# Design review: a minibinder for a bacterial phosphoesterase

The target is a bacterial phosphoesterase, and the site is a cluster of loops that poses a mixed problem. Greasy side chains sit beside histidines, an arginine and an aspartate, so a binder must cover apolar surface without burying charge badly. All structures and all changes in binding described here were computed, not measured.

Target sequence: MRVGVISDTHGYLNPKILQIFRGVQHIIHAGDIGTMDVIFNLSAIAPVIAVRGNMDTAEISSTYPEDHRLQLAGTDVFITHNGGMLLRSPNAFRARCGPKRPDAFIWGHTHRAENRVIDGMLSLNPGSAGKPMFDLPASVAVLNLEPGQPPRAEIVTL

Starting design, an 87-residue minibinder: MPSPLQQLIEEIQSLSPEEVLRRIQALIASGELITEEEVEQLKRRMTDWAMENYAEIETEEEYAILEELAEAYDRLLAEGEERRRRQ

Folding the sequences together gives this model.
Amino acid sequence: MRVGVISDTHGYLNPKILQIFRGVQHIIHAGDIGTMDVIFNLSAIAPVIAVRGNMDTAEISSTYPEDHRLQLAGTDVFITHNGGMLLRSPNAFRARCGPKRPDAFIWGHTHRAENRVIDGMLSLNPGSAGKPMFDLPASVAVLNLEPGQPPRAEIVTL
Amino acid sequence: MPSPLQQLIEEIQSLSPEEVLRRIQALIASGELITEEEVEQLKRRMTDWAMENYAEIETEEEYAILEELAEAYDRLLAEGEERRRRQ
Repeated sequence: MRVGVISDTHGYLNPKILQIFRGVQHIIHAGDIGTMDVIFNLSAIAPVIAVRGNMDTAEISSTYPEDHRLQLAGTDVFITHNGGMLLRSPNAFRARCGPKRPDAFIWGHTHRAENRVIDGMLSLNPGSAGKPMFDLPASVAVLNLEPGQPPRAEIVTL
Repeated sequence: MPSPLQQLIEEIQSLSPEEVLRRIQALIASGELITEEEVEQLKRRMTDWAMENYAEIETEEEYAILEELAEAYDRLLAEGEERRRRQ
């Protein structure tokens, strides 16, 4: 199963994403969506699972949860926007994620791509897919899930 | 006395987005010639600054200031390159 992972669009959707996410079975948006048009255009590719970010307001803020946890292809996936705060505080992490560590922890907020394994858990931040600023890179990720296998991801620079 | 550009390069890590925006706008207005070496120094400092200020943006107002700054910064770089080509 291939899953598109995107965050921090801030109302902008790069056309390259349509090709990069071609054939994915789900899309995860880790917050700071910006406008419902982003969700609408992503939904034309695949079903969207989203959380709200700190800058999301109005309809987006009332539509999407702060956190979301689900099973995808036998993988326990946790999605939150400000994941750095949770990763820095074991007590906060346990309070939000519970006693069982997820297999994949998907987050955003920092606009910095991260793809690493921490104590057997994949920590995935796809970076910002918004308009590039200050020569900082824009990116998304593709998450590969197979039952009985550790989750794996690839950062794709836009 | 260091030039306004050199002052910005040296001080930028302590400046707010609004202060950096004002400095960039003043540099554009001045028409000061920027060397390739100064551009590379500014790019490195701006990227470091942006990593700190672009991360963990809390409000739409903060994001809007950063968008305006990014546009002004791109304009400064583009105008600087044009002036160097005329040399």

The target's apolar patch is Met133, Phe134 and Leu136, with Met55 to one side. Around it lie His10, Asn54, His109, Thr110, His111, Arg112 and Asp135. The binder meets this surface with helices 3 and 4 and the loop between them. In the starting design, binder residues Met46, Ala50, Leu66, Leu69, Ala70 and Tyr73 all lay against Phe134, while Tyr54 and Tyr63 reached the histidines.

## Variant 1: the loop and helix 4

The substitutions were I57V + Y63R + L66P + E67G. Binder Tyr63 had packed on the target's His10, Met55 and Met133, Leu66 on Phe134 and Glu67 on Met133; Ile57, in the loop, made only marginal contacts. The combination is predicted to be severely damaging, so the starting design remained the working design. No reliable placement was modelled, leaving no new contacts to read. Proline within a helix often disrupts it, which may have contributed.

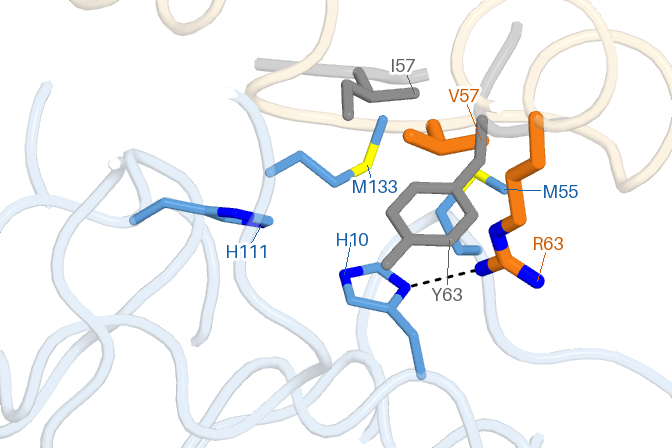
Close-up of I57V and Y63R, with old side chains gray, new ones orange, and target residues His10, Met55, His111 and Met133 blue. These views use one predicted model apiece and draw its polar contacts as dashes; some don't hold up in repeat predictions, and the text doesn't count them.

## Variant 2: helix 3, helix 4 and two distant sites

This variant combined P2L + Y54F + A70N + G80N. Tyr54 had hydrogen-bonded to the target's His111 and packed on His111, Met133 and Leu136; Ala70 had packed on Met133 and Phe134. Positions 2 and 80 touched nothing steadily. The predicted effect is positive, and this became the working design. Phe54 lost the hydrogen bond but added packing on Phe134. Asn70 kept its packing, and its side chain gained a hydrogen bond to the backbone of Phe134. That bond may have helped, though the four changes were not separated.

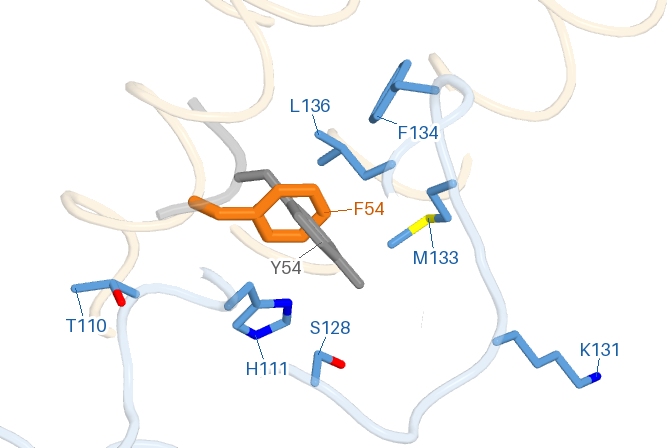
Close-up of Y54F beside target residues Thr110, His111, Ser128, Lys131, Met133, Phe134 and Leu136.

## Variant 3: around Phe134

Next came A50S + L66V + N70D. Ala50 packed on the target's Phe134, Leu66 grazed Met133 and Phe134, and Asn70 had the contacts just described. Predicted affinity falls sharply, and the working design stood. Yet Ser50 and Asp70 kept their contacts, including the hydrogen bond, and Val66 packed more closely on Met133 and Phe134. Only binder Ile57's contact with Met55 disappeared. The contacts do not explain so large a loss; the new negative charge at position 70, beside apolar surface, is one possible cost.

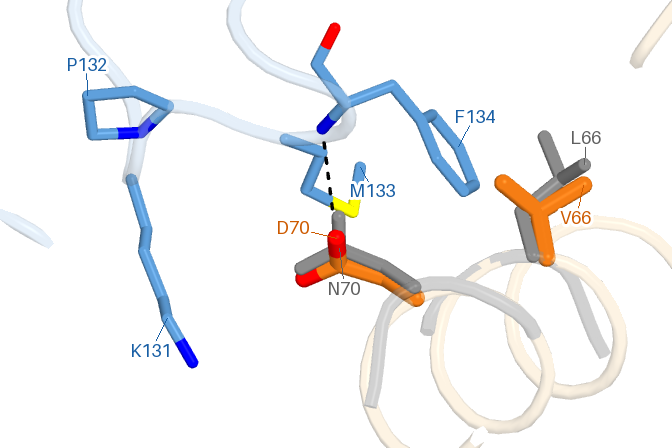
Close-up of L66V and N70D beside target residues Lys131, Pro132, Met133 and Phe134.

## Variant 4: larger and more polar rings

The substitutions were T47W + F54H + E67Y. Thr47's side chain hydrogen-bonded to the backbone of the target's Phe134 and packed on Leu136. Phe54 covered His111, Met133, Phe134 and Leu136, while Glu67 only brushed Met133. The variant is predicted to weaken binding, and it was not carried forward. Trp47 packed on Asp135 and Leu136 without the hydrogen bond, and Tyr67 reached Lys131 and Met133. His54 hydrogen-bonded to His111 but lost Met133 and Phe134, perhaps because histidine is more polar and suits greasy surface less well.

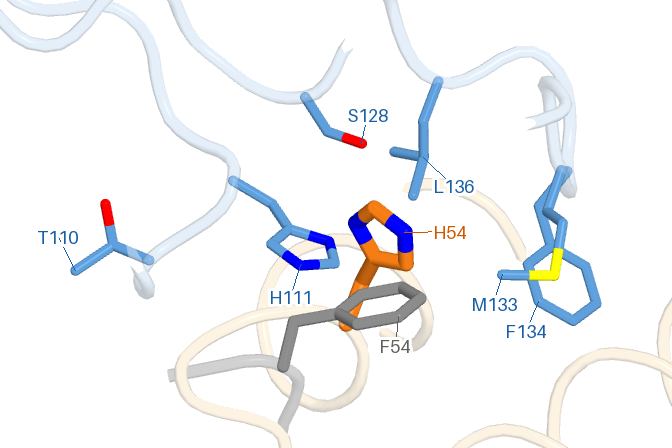
Close-up of F54H beside target residues Thr110, His111, Ser128, Met133, Phe134 and Leu136.

## Variant 5: small residues on helix 3

Here A50K + A55S + L69M were combined. Ala50 and Leu69 both packed on the target's Phe134; Ala55 sat on Thr110 and made a backbone hydrogen bond to His109. The predicted effect is strongly negative, leaving the working design in place. The complex could not be modelled with confidence, so new contacts are unknown. Lysine's long, charged chain is a plausible misfit where a small apolar residue had faced Phe134.

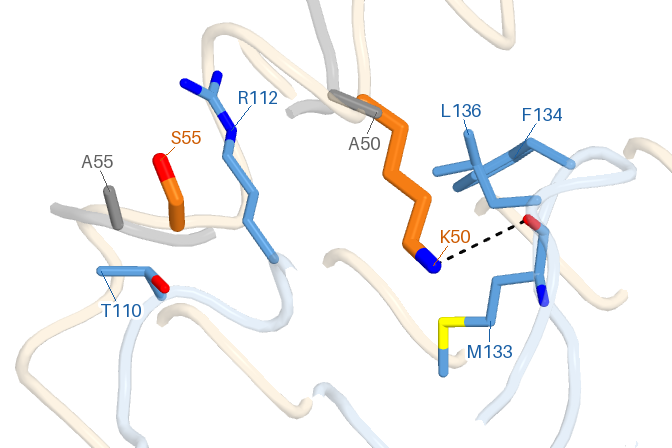
Close-up of A50K and A55S beside target residues Thr110, Arg112, Met133, Phe134 and Leu136.

## Variant 6: acids on helix 3

This variant carried T47E + M51E + F54Y. Thr47 and Phe54 had the contacts given above, and Met51 packed on the target's Arg112 and Leu136. Binding is predicted to weaken, so the working design was kept. Glu51 held Leu136 but not Arg112, Tyr54 lost Phe134, and binder Ile57 lost Met55. Binder Glu58 gained a hydrogen bond to His109. Glu47 came close to the target's Asp135, where repulsion between like charges probably counted against it.

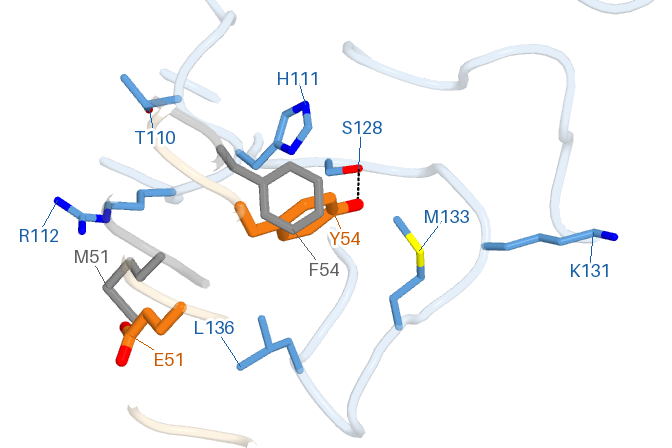
Close-up of M51E and F54Y beside target residues Thr110, His111, Arg112, Ser128, Lys131, Met133 and Leu136.

## Variant 7: Ala55 and two leucines

The substitutions were A55S + L66E + L69I. Ala55 contributed its backbone hydrogen bond to the target's His109 and packing on Thr110; Leu66 skimmed Met133 and Phe134, and Leu69 packed on Phe134. Together they are predicted to be highly damaging, and the previous design was retained. No dependable pose emerged. A charged glutamate facing Met133 and Phe134 is a likely burden, but its share is unknown.

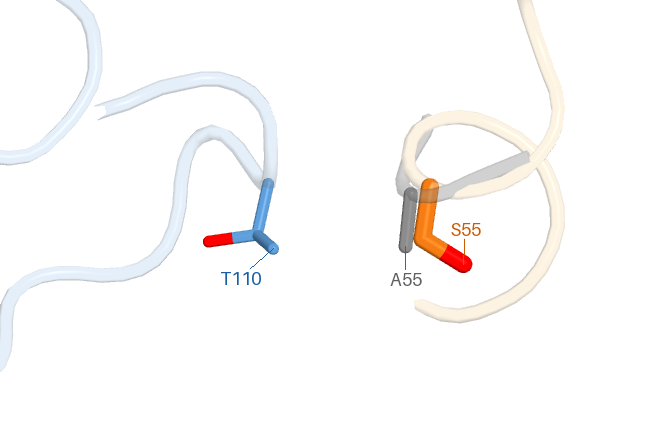
Close-up of A55S beside target residue Thr110.

## Variant 8: four contacts on two helices

A50R + E67G + L69A + N70L were tried together. Ala50 and Leu69 packed on the target's Phe134, Glu67 grazed Met133, and Asn70 packed on both while bonding to Phe134's backbone. Predicted affinity falls by a wide margin; nothing was carried forward. The binding mode was left uncertain. Arginine is far larger than alanine and charged, so it may have fitted poorly against Phe134.

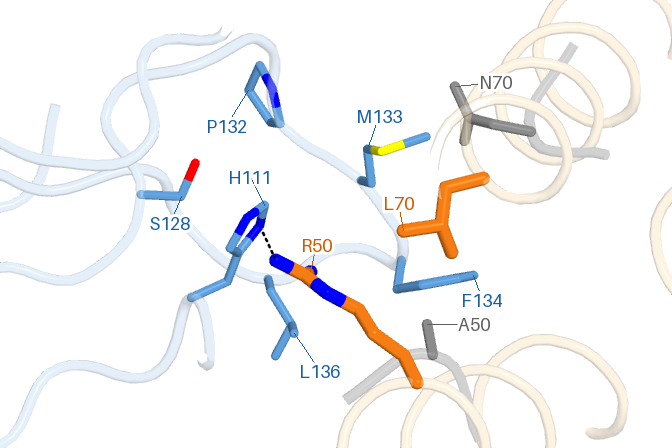
Close-up of A50R and N70L beside target residues His111, Ser128, Pro132, Met133, Phe134 and Leu136.

## Variant 9: shorter polar side chains

This one held E58D + E60D + N70S. Glu58, in the loop, made a backbone hydrogen bond to the target's Asn54, Glu60 scarcely reached Met55, and Asn70 was as before. The variant is predicted to be damaging, and the working design did not change. Asp60 packed on Met55, but Asp58 lost its hydrogen bond and binder Ile57 left Met55. Ser70 kept its packing without the bond to Phe134's backbone, possibly because serine is shorter.

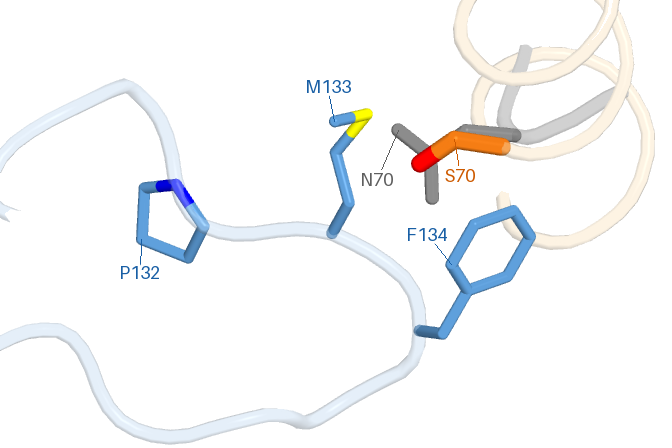
Close-up of N70S beside target residues Pro132, Met133 and Phe134.

## Variant 10: from helix 3 to helix 4

The set was M46W + F54Y + I57A + N70A. Met46 packed on the target's Phe134; Ile57 packed on Met55 and made a backbone hydrogen bond to Asn54; Phe54 and Asn70 kept their established roles. The predicted effect is negative and large, so the working design held. No new contacts could be trusted. Alanine at 70 cannot make asparagine's side-chain hydrogen bond, which may be part of the loss.

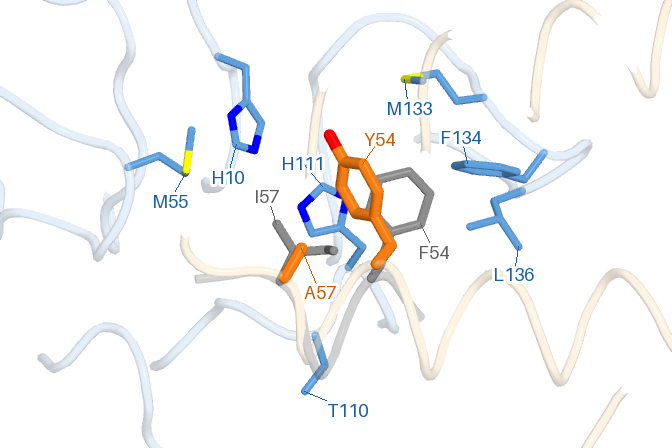
Close-up of F54Y and I57A beside target residues His10, Met55, Thr110, His111, Met133, Phe134 and Leu136.

## Variant 11: the histidine side of the site

Here the changes were A50V + F54Y + E58Q + Y63D. Tyr63 packed on the target's His10, Met55 and Met133, Ala50 on Phe134, and Phe54 across the apolar patch; Glu58 held Asn54 through its backbone. Binding is predicted to weaken greatly, and the variant was set aside. Its pose was unreliable. Aspartate lacks tyrosine's broad ring and adds charge, a probable handicap beside two methionines.

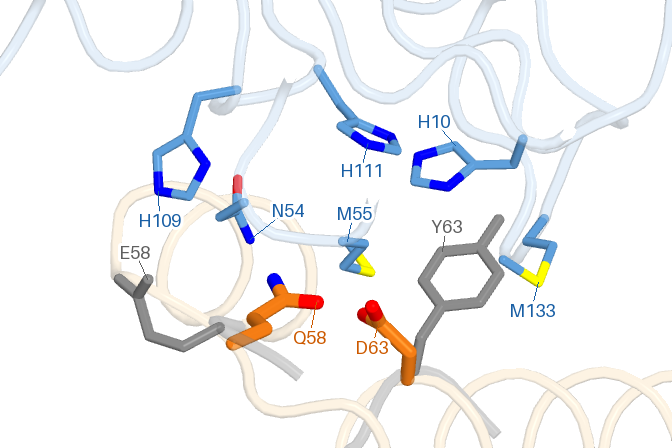
Close-up of Y63D and E58Q, laid onto the earlier design's pose, beside target residues His10, Asn54, Met55, His109, His111 and Met133.

## Variant 12: acids near Phe134

M46D + E58A + Y63F + L69E made up this variant. Met46 and Leu69 packed on the target's Phe134, Glu58 bonded to Asn54 through its backbone, and Tyr63 covered His10, Met55 and Met133. It is predicted to be very damaging, and the working design stayed. No confident arrangement was found. Two acids replacing apolar side chains at Phe134 offer a reasonable, unproven explanation.

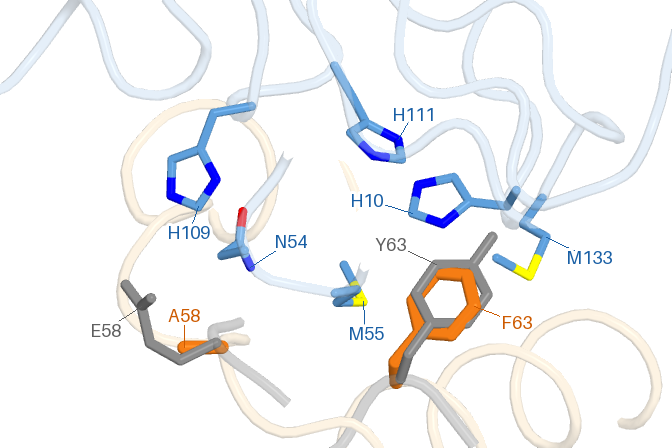
Close-up of Y63F and E58A, laid onto the earlier design's pose, beside target residues His10, Asn54, Met55, His109, His111 and Met133.

## Variant 13: apolar and acidic exchanges

The substitutions were M46I + E67I + L69E. Met46 and Leu69 lay against the target's Phe134, and Glu67 lightly touched Met133. Predicted affinity falls, and the working design was unchanged. Ile46 and Glu69 still packed on Phe134, and Ile67 packed on Met133; only binder Ile57's contact with Met55 was lost. Glutamate's charge against an apolar ring may account for some of the drop.

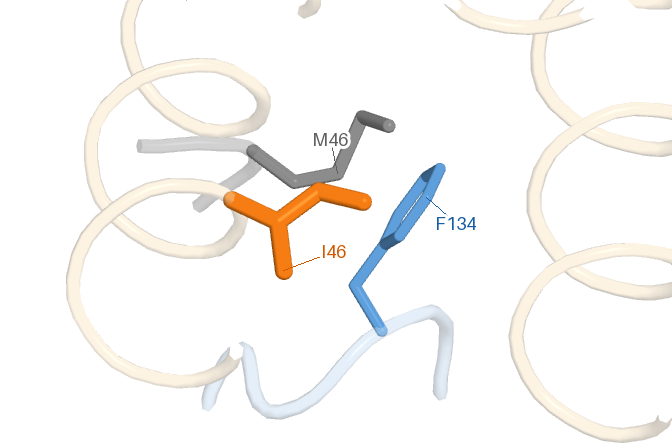
Close-up of M46I beside target residue Phe134.

## Variant 14: two prolines and a valine

T47P + M51V + E60P came next. Thr47 packed on the target's Leu136 and hydrogen-bonded to Phe134's backbone, Met51 packed on Arg112 and Leu136, and Glu60 barely met Met55. The combination is predicted to be advantageous and became the working design. Pro47 kept Leu136 but not the hydrogen bond; Val51 kept both contacts. Phe54 gained Thr110 and a backbone hydrogen bond to His109. Against that, Ile57 lost Met55, Glu58 its bond to Asn54, and Tyr63 its contact with Met133. Binder Asp48 formed a salt bridge with Arg112, an opposite-charge pairing that may have helped.

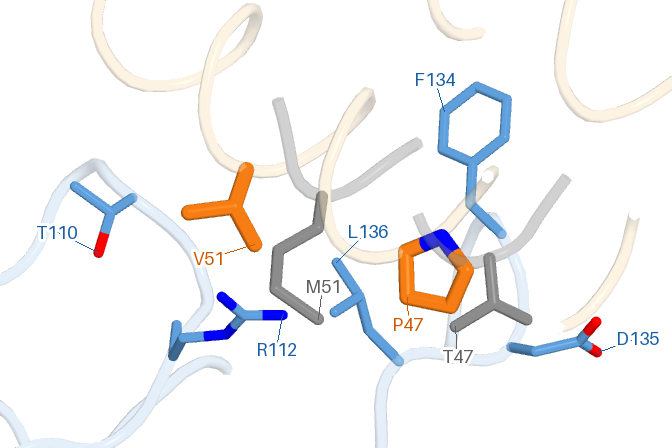
Close-up of T47P and M51V beside target residues Thr110, Arg112, Phe134, Asp135 and Leu136.

## Variant 15: a loop trim and two outlying sites

This variant joined T35S + I57V + D74N. Ile57 made a backbone hydrogen bond to the target's Asn54; positions 35 and 74 had no steady contact. It is predicted to strengthen binding, and all three changes were carried forward. Val57 kept the same hydrogen bond, and the other two still touched nothing. The contacts therefore do not explain the gain.

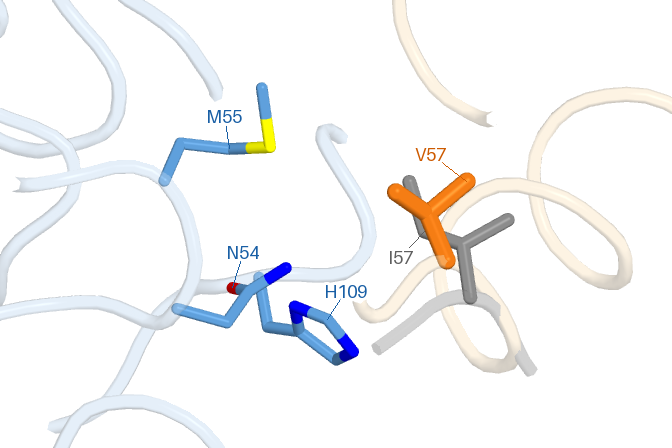
Close-up of I57V beside target residues Asn54, Met55 and His109.

## Variant 16: bulk on both helices

V51W + L66M + N70Y were introduced. Val51 packed on the target's Arg112 and Leu136, Leu66 grazed Met133 and Phe134, and Asn70 packed there with its hydrogen bond. The variant is predicted to be severely damaging, so the working design remained. Trp51 and Met66 kept their contacts, and Tyr70 kept its packing but not the bond. Pro47 lost Leu136, Asp48 its salt bridge and Trp49 its packing on Phe134. Tryptophan's much greater size may have pushed these neighbours away.

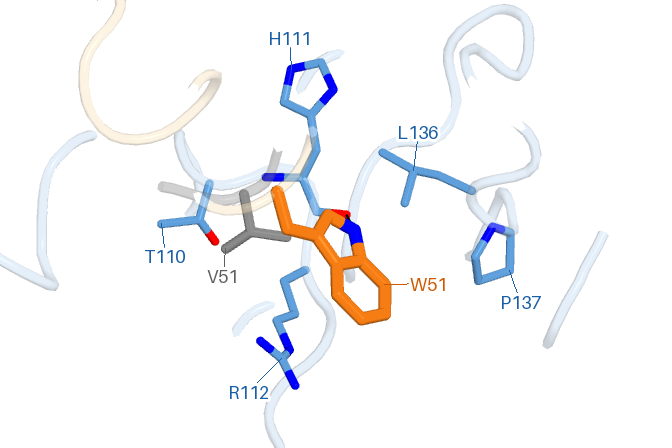
Close-up of V51W beside target residues Thr110, His111, Arg112, Leu136 and Pro137.

## Variant 17: exchanging rings and aliphatics

The changes were F54I + Y63I + N70F. Phe54 packed on the target's Thr110, His111, Met133, Phe134 and Leu136 and bonded to His109 through its backbone; Tyr63 packed on His10 and Met55, and Asn70 was unchanged. The predicted effect is heavily negative, and the working design was kept. No pose was convincing. Isoleucine lacks the flat aromatic ring that had faced the histidines, a possible cause.

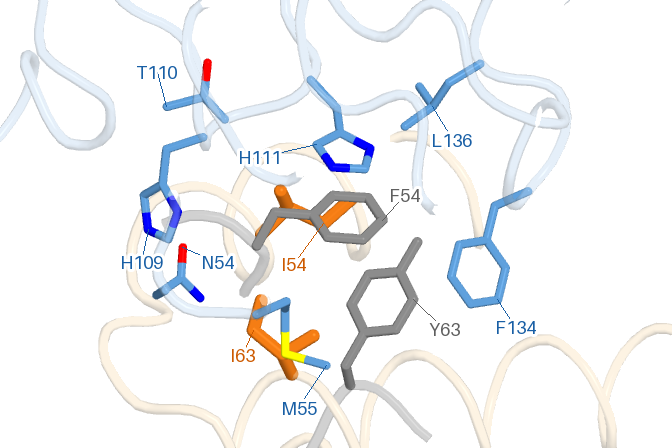
Close-up of F54I and Y63I beside target residues Asn54, Met55, His109, Thr110, His111, Phe134 and Leu136.

## Variant 18: charge and ring at the rim

D48Q + E58Q + Y63H were combined. Asp48 formed the salt bridge with the target's Arg112, Glu58 brushed Asn54, and Tyr63 packed on His10 and Met55. Predicted affinity falls steeply, and the variant was not adopted. His63 kept both contacts and Gln58 skimmed Asn54 and Asn82, but Trp49 lost Phe134. Gln48 touched nothing; being neutral, it cannot replace the salt bridge, a likely part of the loss.

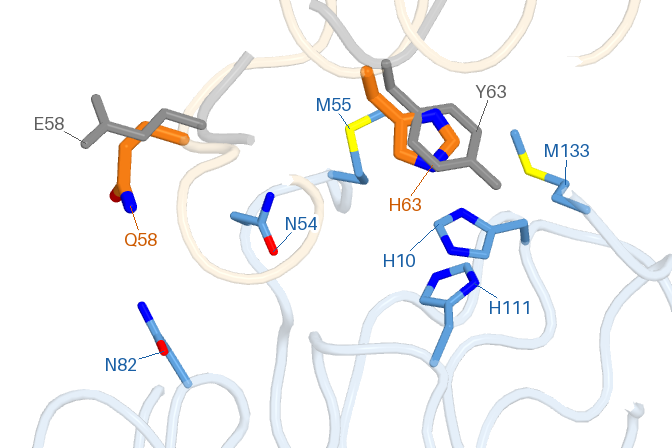
Close-up of Y63H and E58Q beside target residues His10, Asn54, Met55, Asn82, His111 and Met133.

## The overall best and what this target wants

The best design is the one reached with variant 15. It carries P2L + T35S + T47P + M51V + Y54F + I57V + E60P + A70N + D74N + G80N, and its predicted affinity is far above that of the starting design.

Final design: MLSPLQQLIEEIQSLSPEEVLRRIQALIASGELISEEEVEQLKRRMPDWAVENFAEVETPEEYAILEELNEAYNRLLAENEERRRRQ

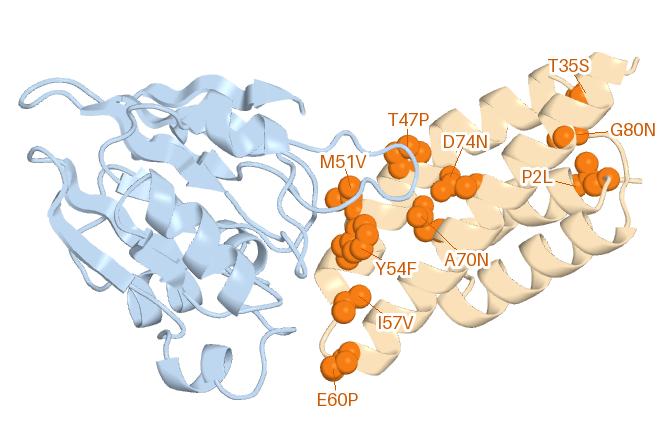
The whole final complex, target pale blue and binder pale orange, with side chains that differ from the start shown as orange spheres.

The predictions favor an apolar core around the target's Phe134: Met46, Ala50 and Leu69 on the binder, with Phe54 spanning His111 to Leu136. Position 50 seems to want a small apolar residue; serine, valine, lysine and arginine all appeared in strongly weakened combinations. Acids at 46 or 69 also appeared only in losing company.

At 70, asparagine is favored, since it packs and hydrogen-bonds to Phe134's backbone. The bond alone is not enough, because aspartate kept it and still lost. At 63, keep tyrosine against His10 and Met55; none of its five replacements, even phenylalanine, was in a successful variant. Ala55, whose backbone bonds to His109, is also best left alone.

On the rim, Asp48 suits Arg112, Val51 fits where glutamate and tryptophan fared poorly, and Pro47 is preferable to an acid near Asp135. Position 57 accepts valine, which keeps the backbone bond to Asn54. Most changes were tested together, so these are preferences, not isolated effects, and whether any design truly binds remains unknown.